Interviewer: The target is methylated-DNA--protein-cysteine methyltransferase from Corynebacterium: MFRLIDSPLGPLRLQASPRGVSRVEFTAASTLQEAVGGVEEGGIEKRSADVLDAAQAQLAEYFAGQRRAFELPLDPPATTDFRAAVHAQLAEIGYGETVTYRDVAKLLGRPGATRAVGSACGANPLLIVRPCHRVLRSDGGLGGYAGGLEAKRFLLTLEEN

The starting design is a 70-residue minibinder: DIKKFIKIVYKKLAEILRTKDKKKRRRLAKDAMKFIEKFKKDNKDDKEAKFVAKLMIYFLKQVLKWLEKQ

Backbone model:
């Protein structure tokens, strides 16, 4: 099940299962968005809708500066063990804090894996909720962001309070 | 200097987003628009600066549109 919501940074596509939020991504909103979420049966559809409602409400609170941490069930797509470890480490980076790609590599016991950490951050299906925007280059540069660098700049600026 | 402009605009947008009082929010939005328009006027011969100013106006309008729905 998925939903398009507005945000201060443009449209977000939210996707959820009955188990949790599976995707948060920026989108062009003008693309084909069929009622794919309407094909699930009964109680599964309601649970997925309840997950989307919670995600939408918490994202609204986040953008309004009223929420610093998300309390959402997550059901991201399957991925490699390494990428999953990186994504779990992203969840540990606090609001208004930043770390470097090198720091993440070191925390995972792989100090030479900085490029691979960057690739894993770019593959994060849960933008904002798993805060890959909080990971910077050692020189203070932004690196990359799946939502685009202006979204990354904005999120970092929003969190400076 | 364009990077500094963008940062200031994003700080203004963040403050607008955090402001619940509608009257204060409207004043902050007018202030942000004036700031962007002044930058655009002061840099009218710079194509990059003009593009960035238009983008910041777009983000300001997106922020205000989103807040109307909350």
């Amino acid at each position: 099940m998925f939903r398009l919501i507005d945000s201060p940074l443009g449209p977000l596509r939210l996707q959820a299962s009955p188990r949790g939020v599976s995707r948060v991504e920026f989108t062009a909103a003008s693309t084909l968005q069929e009622a794919v979420g309407g094909v699930e049966e009964g109680g599964i559809e309601k649970r997925s809708a309840d997950v989307l409602d919670a995600a939408q409400a918490q994202l609204a609170e986040y953008f309004a500066g009223q929420r610093r941490a998300f309390e959402l069930p997550l059901d991201p797509p399957a991925t490699t063990d390494f990428r999953a470890a990186v994504h779990a480490q992203l969840a540990e980076i606090g609001y208004g804090e930043t770390v470097t790609y090198r720091d993440v590599a070191k925390l995972l016991g792989r100090p030479g894996a900085t490029r691979a950490v960057g690739s894993a951050c770019g593959a994060n299906p849960l933008l904002i909720v798993r805060p890959c925007h909080r990971v910077l280059r050692s020189d203070g540069g932004l690196g990359g962001y799946a939502g685009g660098l202006e979204a990354k700049r904005f999120l970092l600026t929003l969190e400076e309070n | 200097d364009i990077k500094k402009f963008i940062k200031i605009v994003y700080k203004k947008l963040a403050e607008i987003l955090r402001t619940k009082d509608k009257k204060k929010r409207r004043r902050l939005a007018k202030d942000a628009m004036k700031f962007i328009e002044k930058f655009k006027k002061d840099n009218k011969d710079d194509k990059e600066a003009k593009f960035v100013a238009k983008l910041m106006i777009y983000f300001l309008k997106q922020v205000l549109k989103w807040l109307e729905k909350q």

Where does it sit?

Designer: Its first helix lies against the target helix bearing Glu150, Arg153, Phe154, Thr157 and Leu158. Its third meets the target's Asp6, the following loop around Pro8, and nearby Ala60 and Phe63. All structures and outcomes here are computational predictions, not experimental measurements. Each variant is built on the best design so far, the template, and compared with it.

Interviewer: The binder's loop residue Lys20 only grazes target Gln66. How does K20I change affinity?

Designer: Predicted affinity is about unchanged, so the template stays. Isoleucine finds no lasting contact, suggesting that this position contributes little.

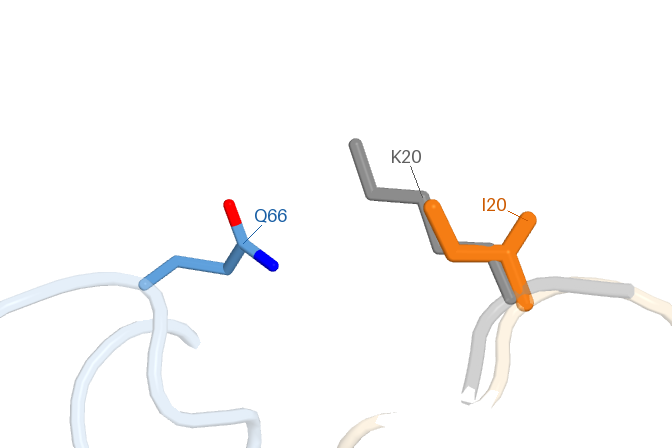
K20I beside target Gln66, with the old side chain gray, the new one orange and target residues blue. The close-ups each come from a single predicted structure, whose polar contacts are dashed; the description keeps to bonds found in a majority of the models.

Interviewer: In helix 1, Ile6 brushes target Glu150, Leu13 rests on target Phe154, and Arg18 meets target Gly65 and Asn161. Would I6Q, L13F and R18S give a firmer hold?

Designer: No, the predicted hold is far weaker. The new glutamine hydrogen-bonds to Glu150 and the phenylalanine still meets Phe154, but serine hardly reaches target Ala64. Lost arginine packing or crowding at position 13 could be responsible.

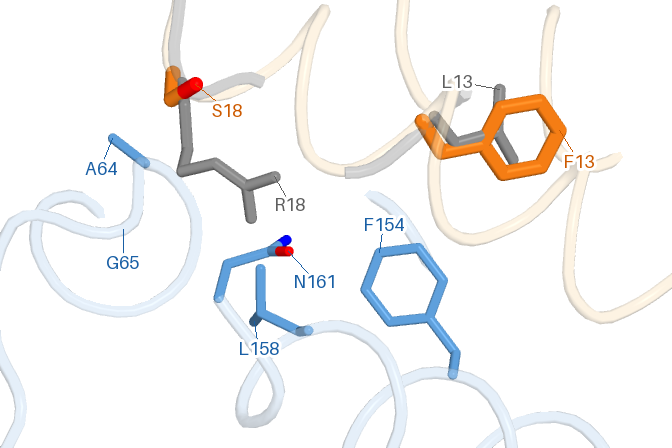
R18S and L13F near target Ala64, Gly65, Phe154 and Asn161.

Interviewer: K3R, R18E and F59W replace that same arginine, plus Lys3 in helix 1 and Phe59 in helix 3, neither in steady contact. How does this variant fare?

Designer: Far worse in the prediction, with no reliable placement on the target. The charge reversal or the bulkier ring might interfere, but there are no contacts to judge by.

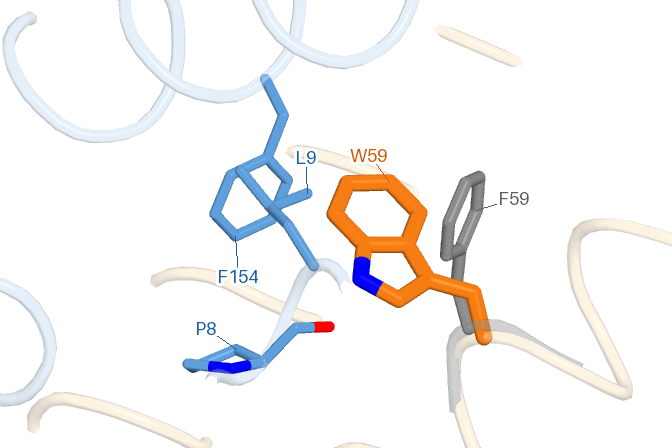
F59W overlaid on the template's pose, near target Pro8, Leu9 and Phe154.

Interviewer: Binder Ala14 touches target Leu158, and Val63 skims target Pro8. Binder Trp66 lies against the target's Asp6, Ser7, Pro8, Ala60 and Phe63, hydrogen-bonding to the Asp6 backbone. Can A14I, V63T and W66F together out-bind the template?

Designer: Yes, they are predicted to, and this becomes the template. Ile14 spans target Phe154, Thr157 and Leu158, Thr63 settles against Pro8, and Phe66 keeps tryptophan's packing partners without the hydrogen bond. Broader nonpolar contact may outweigh that loss and some packing lost by binder Leu17 and Arg18, though no single replacement can take the credit.

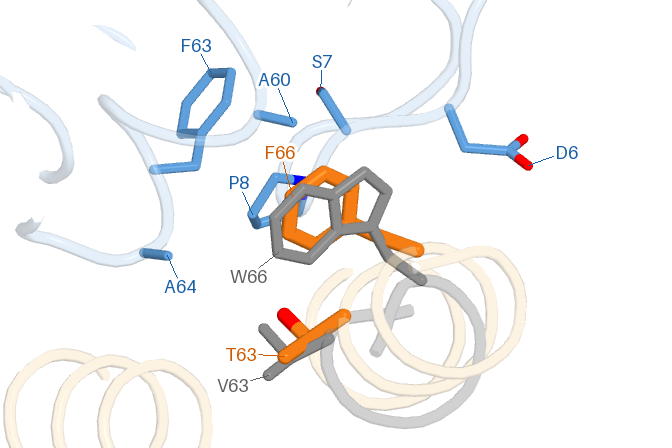
W66F and V63T against target Asp6, Pro8, Ala60 and Phe63.

Interviewer: In this template, binder Phe59 leans on target Leu9. What does F59R do to the interaction?

Designer: It loosens the modelled interaction greatly. Arginine still meets Leu9 and hydrogen-bonds to its backbone, but binder Ile6, Tyr58 and Thr63 lose their packing. One new bond apparently cannot repay those losses in this setting.

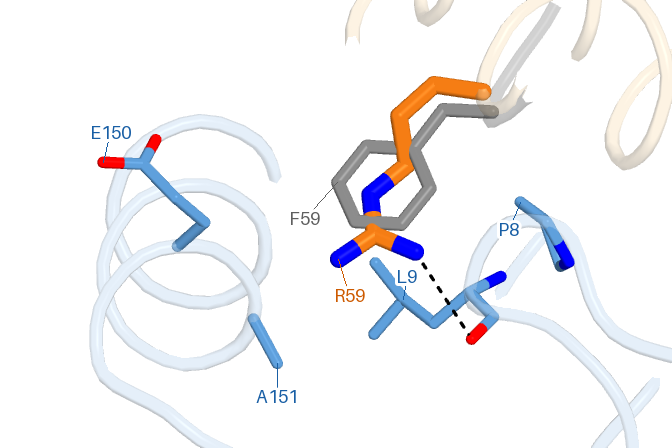
F59R near target Pro8, Leu9 and Glu150.

Interviewer: Binder Arg18 now hydrogen-bonds to the target's Leu158 backbone. In helix 3, Leu55 touches target Glu150, and Lys65 forms a salt bridge with target Asp6. Is combining R18E, L55V and K65E beneficial, detrimental or neutral?

Designer: Strongly detrimental by prediction, with no dependable binding arrangement. Glutamate at 65 would face an acidic partner, so repulsion is plausible, although the other replacements may contribute.

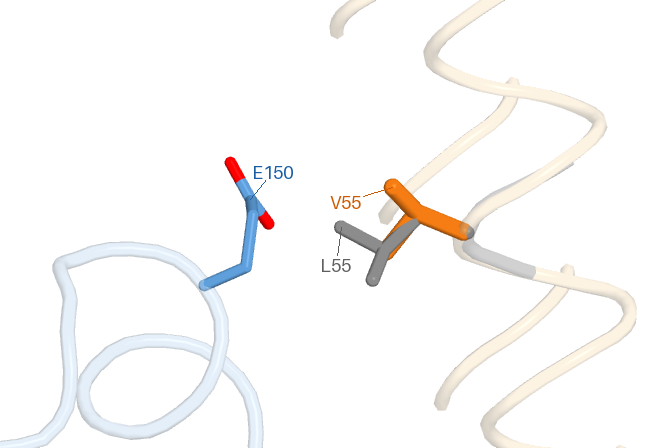
L55V overlaid on the template's pose beside target Glu150.

Interviewer: Binder Leu17 and Gln62 both touch target Pro8, the glutamine also meets target Gly10, and Lys20 skims target Gln66. How do L17A, K20S and Q62S change affinity?

Designer: They lower predicted affinity sharply, and the binder's position becomes uncertain. Since position 20 tolerates isoleucine, I suspect the shortened side chains around Pro8.

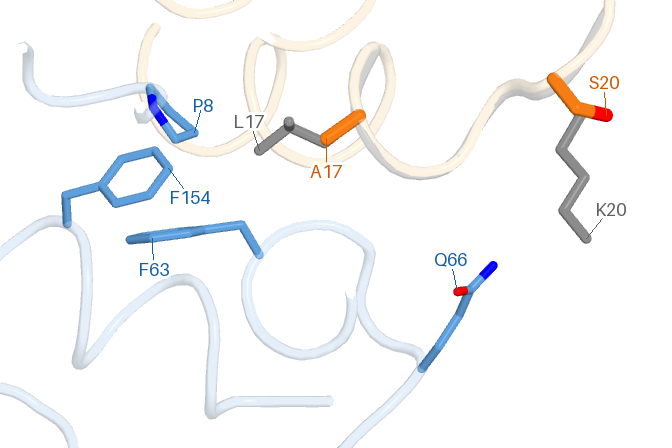
L17A and K20S overlaid on the template's pose near target Pro8, Gln66 and Phe154.

Interviewer: Would F59V, replacing the ring against target Leu9, make the binder hold more firmly?

Designer: No, much less firmly, according to the prediction. Valine only grazes target Pro8, while binder Tyr58 and Thr63 lose their packing on that loop. It seems too short to reach Leu9.

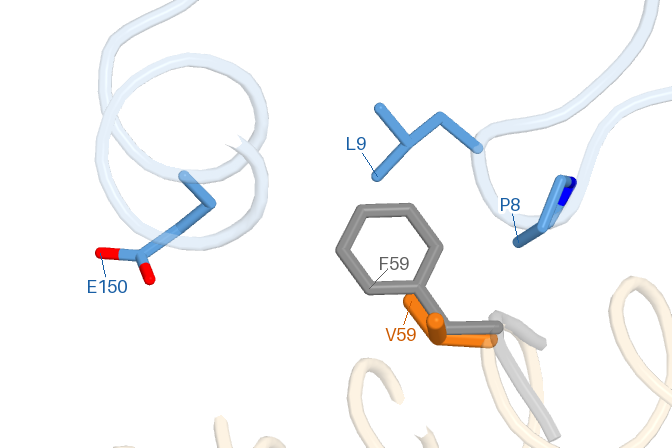
F59V near target Pro8, Leu9 and Glu150.

Interviewer: Along helix 3, Tyr58 meets target Gly10, Phe59 meets target Leu9, and Lys69 pairs with target Asp6. How does a variant with Y58W, F59R and K69H fare?

Designer: It is predicted to fare far worse. Tryptophan covers Leu9 and Gly10, arginine bonds to the Leu9 backbone, and histidine hydrogen-bonds to Asp6. Losing the salt bridge, along with packing by binder Ile6 and Thr63, may outweigh those gains.

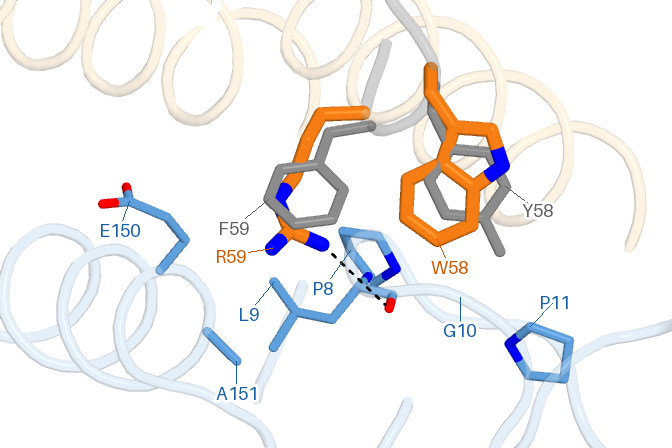
F59R and Y58W near target Leu9, Gly10 and Glu150.

Interviewer: Binder Leu13 sits against target Phe154. Can L13Q out-bind the template?

Designer: No, its computed binding falls far short, and no convincing complex emerges. This lone replacement suggests that a polar amide is a poor substitute for leucine beside the aromatic ring.

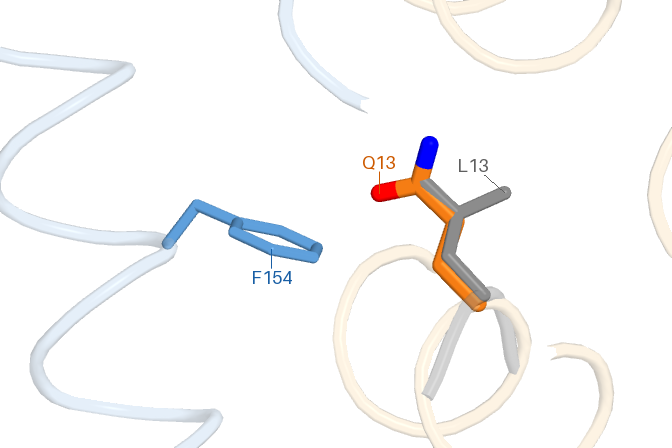
L13Q overlaid on the template's pose beside target Phe154.

Interviewer: In helix 1, Lys3 has no steady partner, while Lys7 touches target Thr157 and pairs with target Glu160. Tyr10 hydrogen-bonds to the target's Glu150 and covers its Arg153, Phe154 and Thr157. What do K3N, K7D and Y10H do?

Designer: They tighten the predicted interaction and all carry forward. Asn3 hydrogen-bonds to Arg153, Asp7 just reaches it, and binder Ile6 now lies against it. His10 keeps tyrosine's packing without its hydrogen bonds. Removing two positive charges and adding a negative one near Arg153 may help, but the effects cannot be separated.

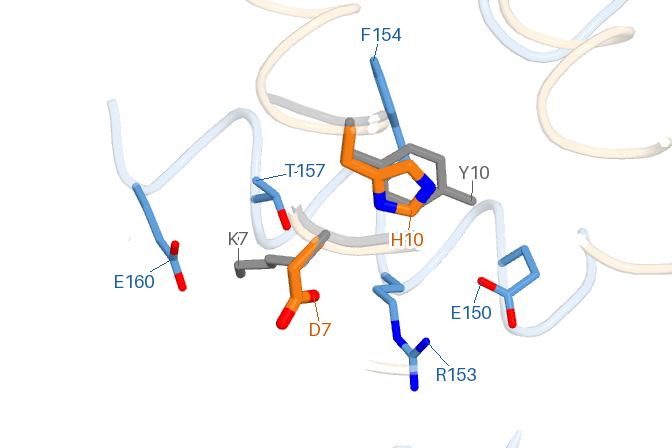
Y10H and K7D near target Glu150, Arg153, Thr157 and Glu160.

Interviewer: N3I, L13Q and L17F alter the binder's contacts with target Arg153, Phe154 and Pro8, respectively. Beneficial, detrimental or neutral?

Designer: Heavily detrimental in the prediction, leaving no trustworthy placement. L13Q is damaging alone on the previous template and may suffice here, so we learn little about the other two.

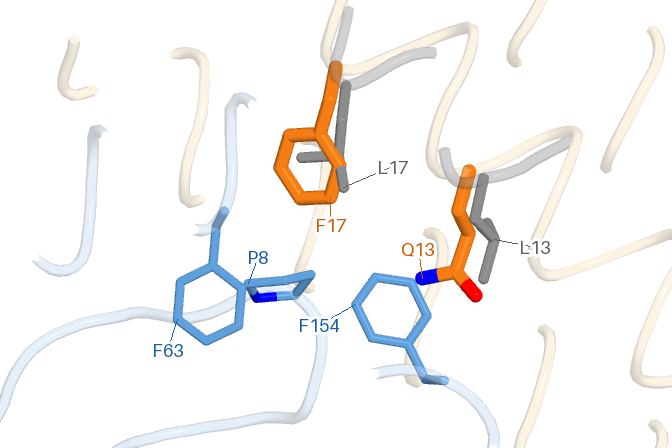
L17F and L13Q near target Pro8, Phe63 and Phe154.

Interviewer: Binder Leu17 touches target Pro8, Arg18 bonds to the target's Leu158 backbone, and Leu55 meets target Glu150. How do L17F, R18A and L55Y change affinity?

Designer: Expected affinity drops steeply, and the complex is poorly defined. The larger rings might crowd the interface, and alanine cannot make arginine's hydrogen bond, but both explanations are conjecture.

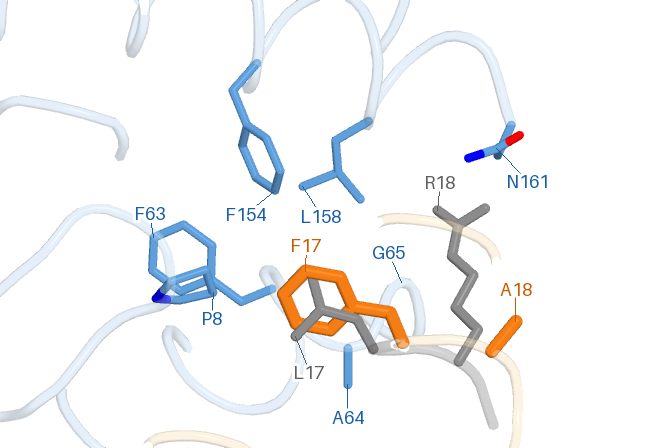
L17F and R18A near target Pro8, Phe154 and Leu158.

Interviewer: Binder His10 lies across target Arg153, Phe154 and Thr157. Would H10W hold on more firmly?

Designer: No, the modelled hold is much weaker. Tryptophan keeps those partners and adds target Glu150, but binder Leu13 loses Phe154 and binder Gln62 loses target Pro8. The larger ring may push other parts of the interface apart.

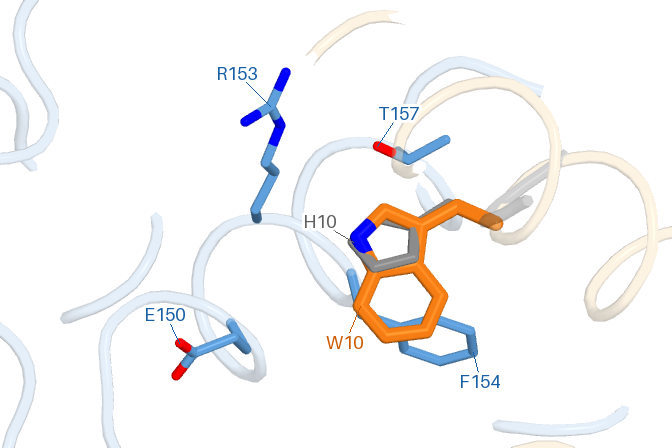
H10W among target Glu150, Arg153, Phe154 and Thr157.

Interviewer: Binder Arg18 bonds to target Leu158, Phe59 now touches target Leu9 and Glu150, and the terminal Gln70 brushes target Ala60. How do R18H, F59V and Q70M fare?

Designer: Far worse, by prediction. Histidine meets target Ala64 and Gly65, bonding to the latter's backbone, and methionine also reaches Ala64. Valine again gives up Leu9, which may cost more than those additions return.

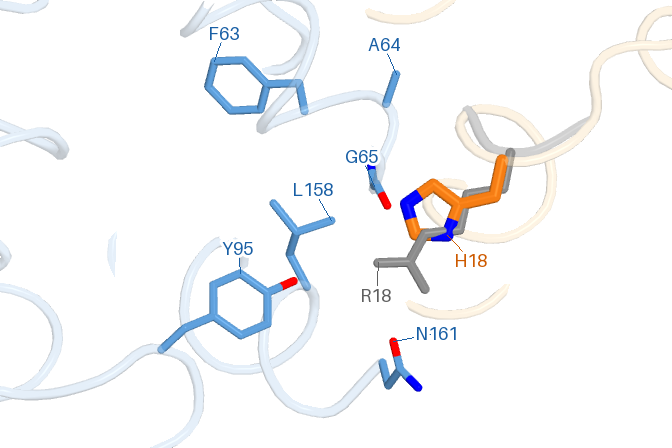
R18H near target Ala64, Gly65 and Leu158.

Interviewer: With binder Phe59 against target Leu9 and Glu150, can F59R alone out-bind the present template?

Designer: Yes, the prediction says it can, and it becomes the template. Arginine packs against Leu9 and bonds to its backbone as before, but now also forms a salt bridge with Glu150. Binder His10 gains a hydrogen bond to that glutamate and binder Met56 touches it, although some packing is lost elsewhere.

The template on which F59R does badly differs only at positions 3, 7 and 10. Perhaps histidine lets arginine share Glu150 where the longer tyrosine does not. A replacement's value can depend on its neighbours.

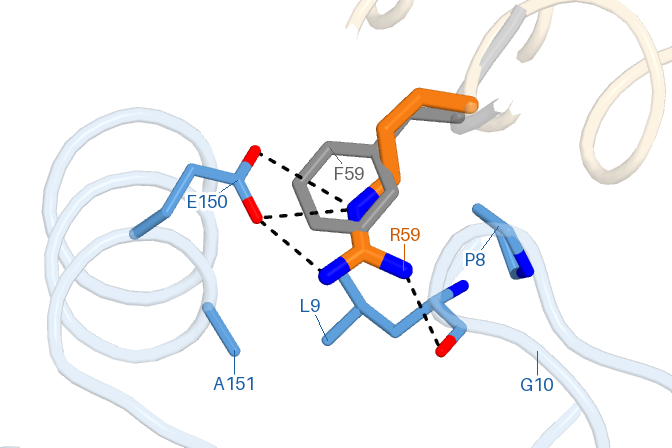
F59R near target Leu9, Gly10 and Glu150.

Interviewer: Binder His10 now bonds to target Glu150 and also touches target Arg153 and Phe154. What does H10V do to the interaction?

Designer: It loosens the predicted interaction severely. Valine contacts target Phe154 and Thr157, but neither Glu150 nor Arg153. Taken with tryptophan's result, this suggests a need for intermediate size and some polarity.

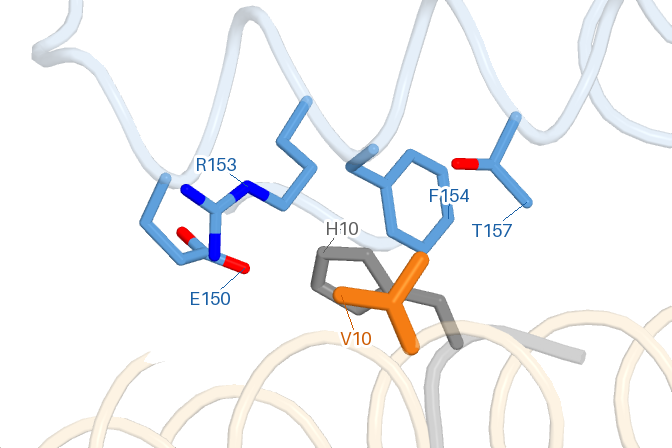
H10V among target Glu150, Arg153, Phe154 and Thr157.

Interviewer: Binder Asn3 hydrogen-bonds to target Arg153 through both side chain and backbone. Phe5 in helix 1 and Glu37 in helix 2 have no steady target partner. Which label suits N3D, F5H and E37L together: beneficial, detrimental or neutral?

Designer: Neutral in the prediction, so the template stays. Aspartate keeps the backbone bond and forms a salt bridge with Arg153, apparently an even trade. The other two still make no lasting contact.

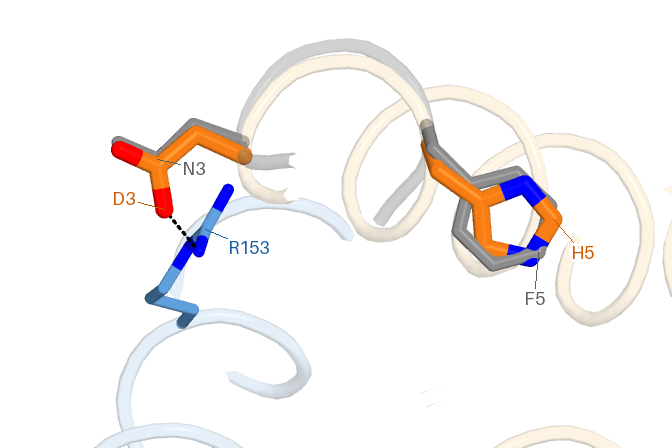
N3D and F5H with target Arg153.

Interviewer: Binder Leu17 rests on target Pro8, Thr63 now only skims it, and Arg59 links target Leu9 and Glu150. How do L17K, R59I and T63F change affinity?

Designer: Computed affinity falls greatly, with no clear docking position. Isoleucine cannot supply arginine's polar bonds, and added charge or bulk beside Pro8 may compound the loss.

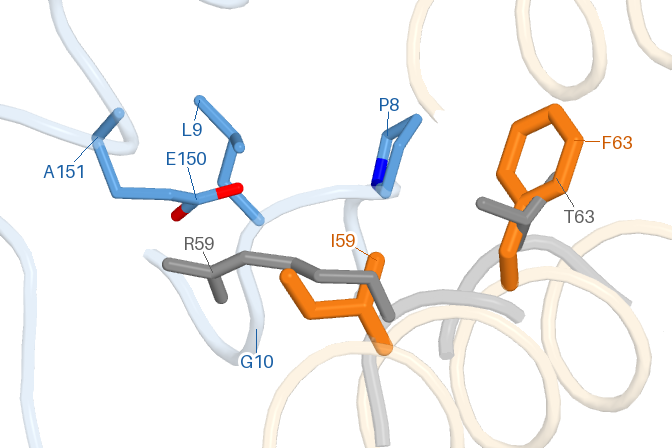
R59I and T63F overlaid on the template's pose near target Pro8, Leu9 and Glu150.

Interviewer: Which design comes out best overall?

Designer: The one carrying K3N, K7D, Y10H, A14I, F59R, V63T and W66F. It is predicted to bind far better than the start, with a confidently modelled interface: DINKFIDIVHKKLIEILRTKDKKKRRRLAKDAMKFIEKFKKDNKDDKEAKFVAKLMIYRLKQTLKFLEKQ

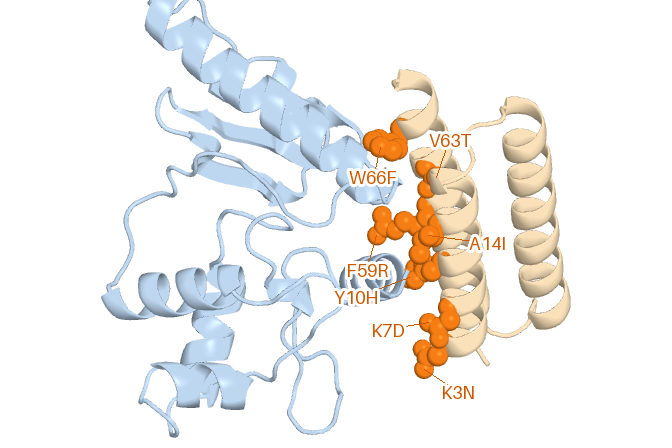
The final complex, with the target pale blue, the binder pale orange and side chains that differ from the start as orange spheres.

Interviewer: What does this target want from a binder?

Designer: On helix 1, the predictions favor polar or acidic partners for target Arg153: asparagine or aspartate at 3, and Asp7, which forms a salt bridge with it in the final design. They favor nonpolar Leu13 and Ile14 against target Phe154, with Leu17 on target Pro8 and Arg18 reaching the target's Leu158 backbone. Target Glu150 appears best served by binder His10 and Arg59 together, with the arginine also holding target Leu9.

Further along helix 3, the favored design puts Gln62 against target Pro8 and Gly10, aromatic Phe66 among target Pro8, Ala60 and Phe63, and positive Lys65 and Lys69 beside target Asp6.

Single replacements argue against glutamine at 13, tryptophan or valine at 10, and valine at 59, and against arginine at 59 where it lacks the salt bridge. Changes at 17, 18, 55, 62, 65 and 69 also look risky, though that evidence comes only from combined replacements.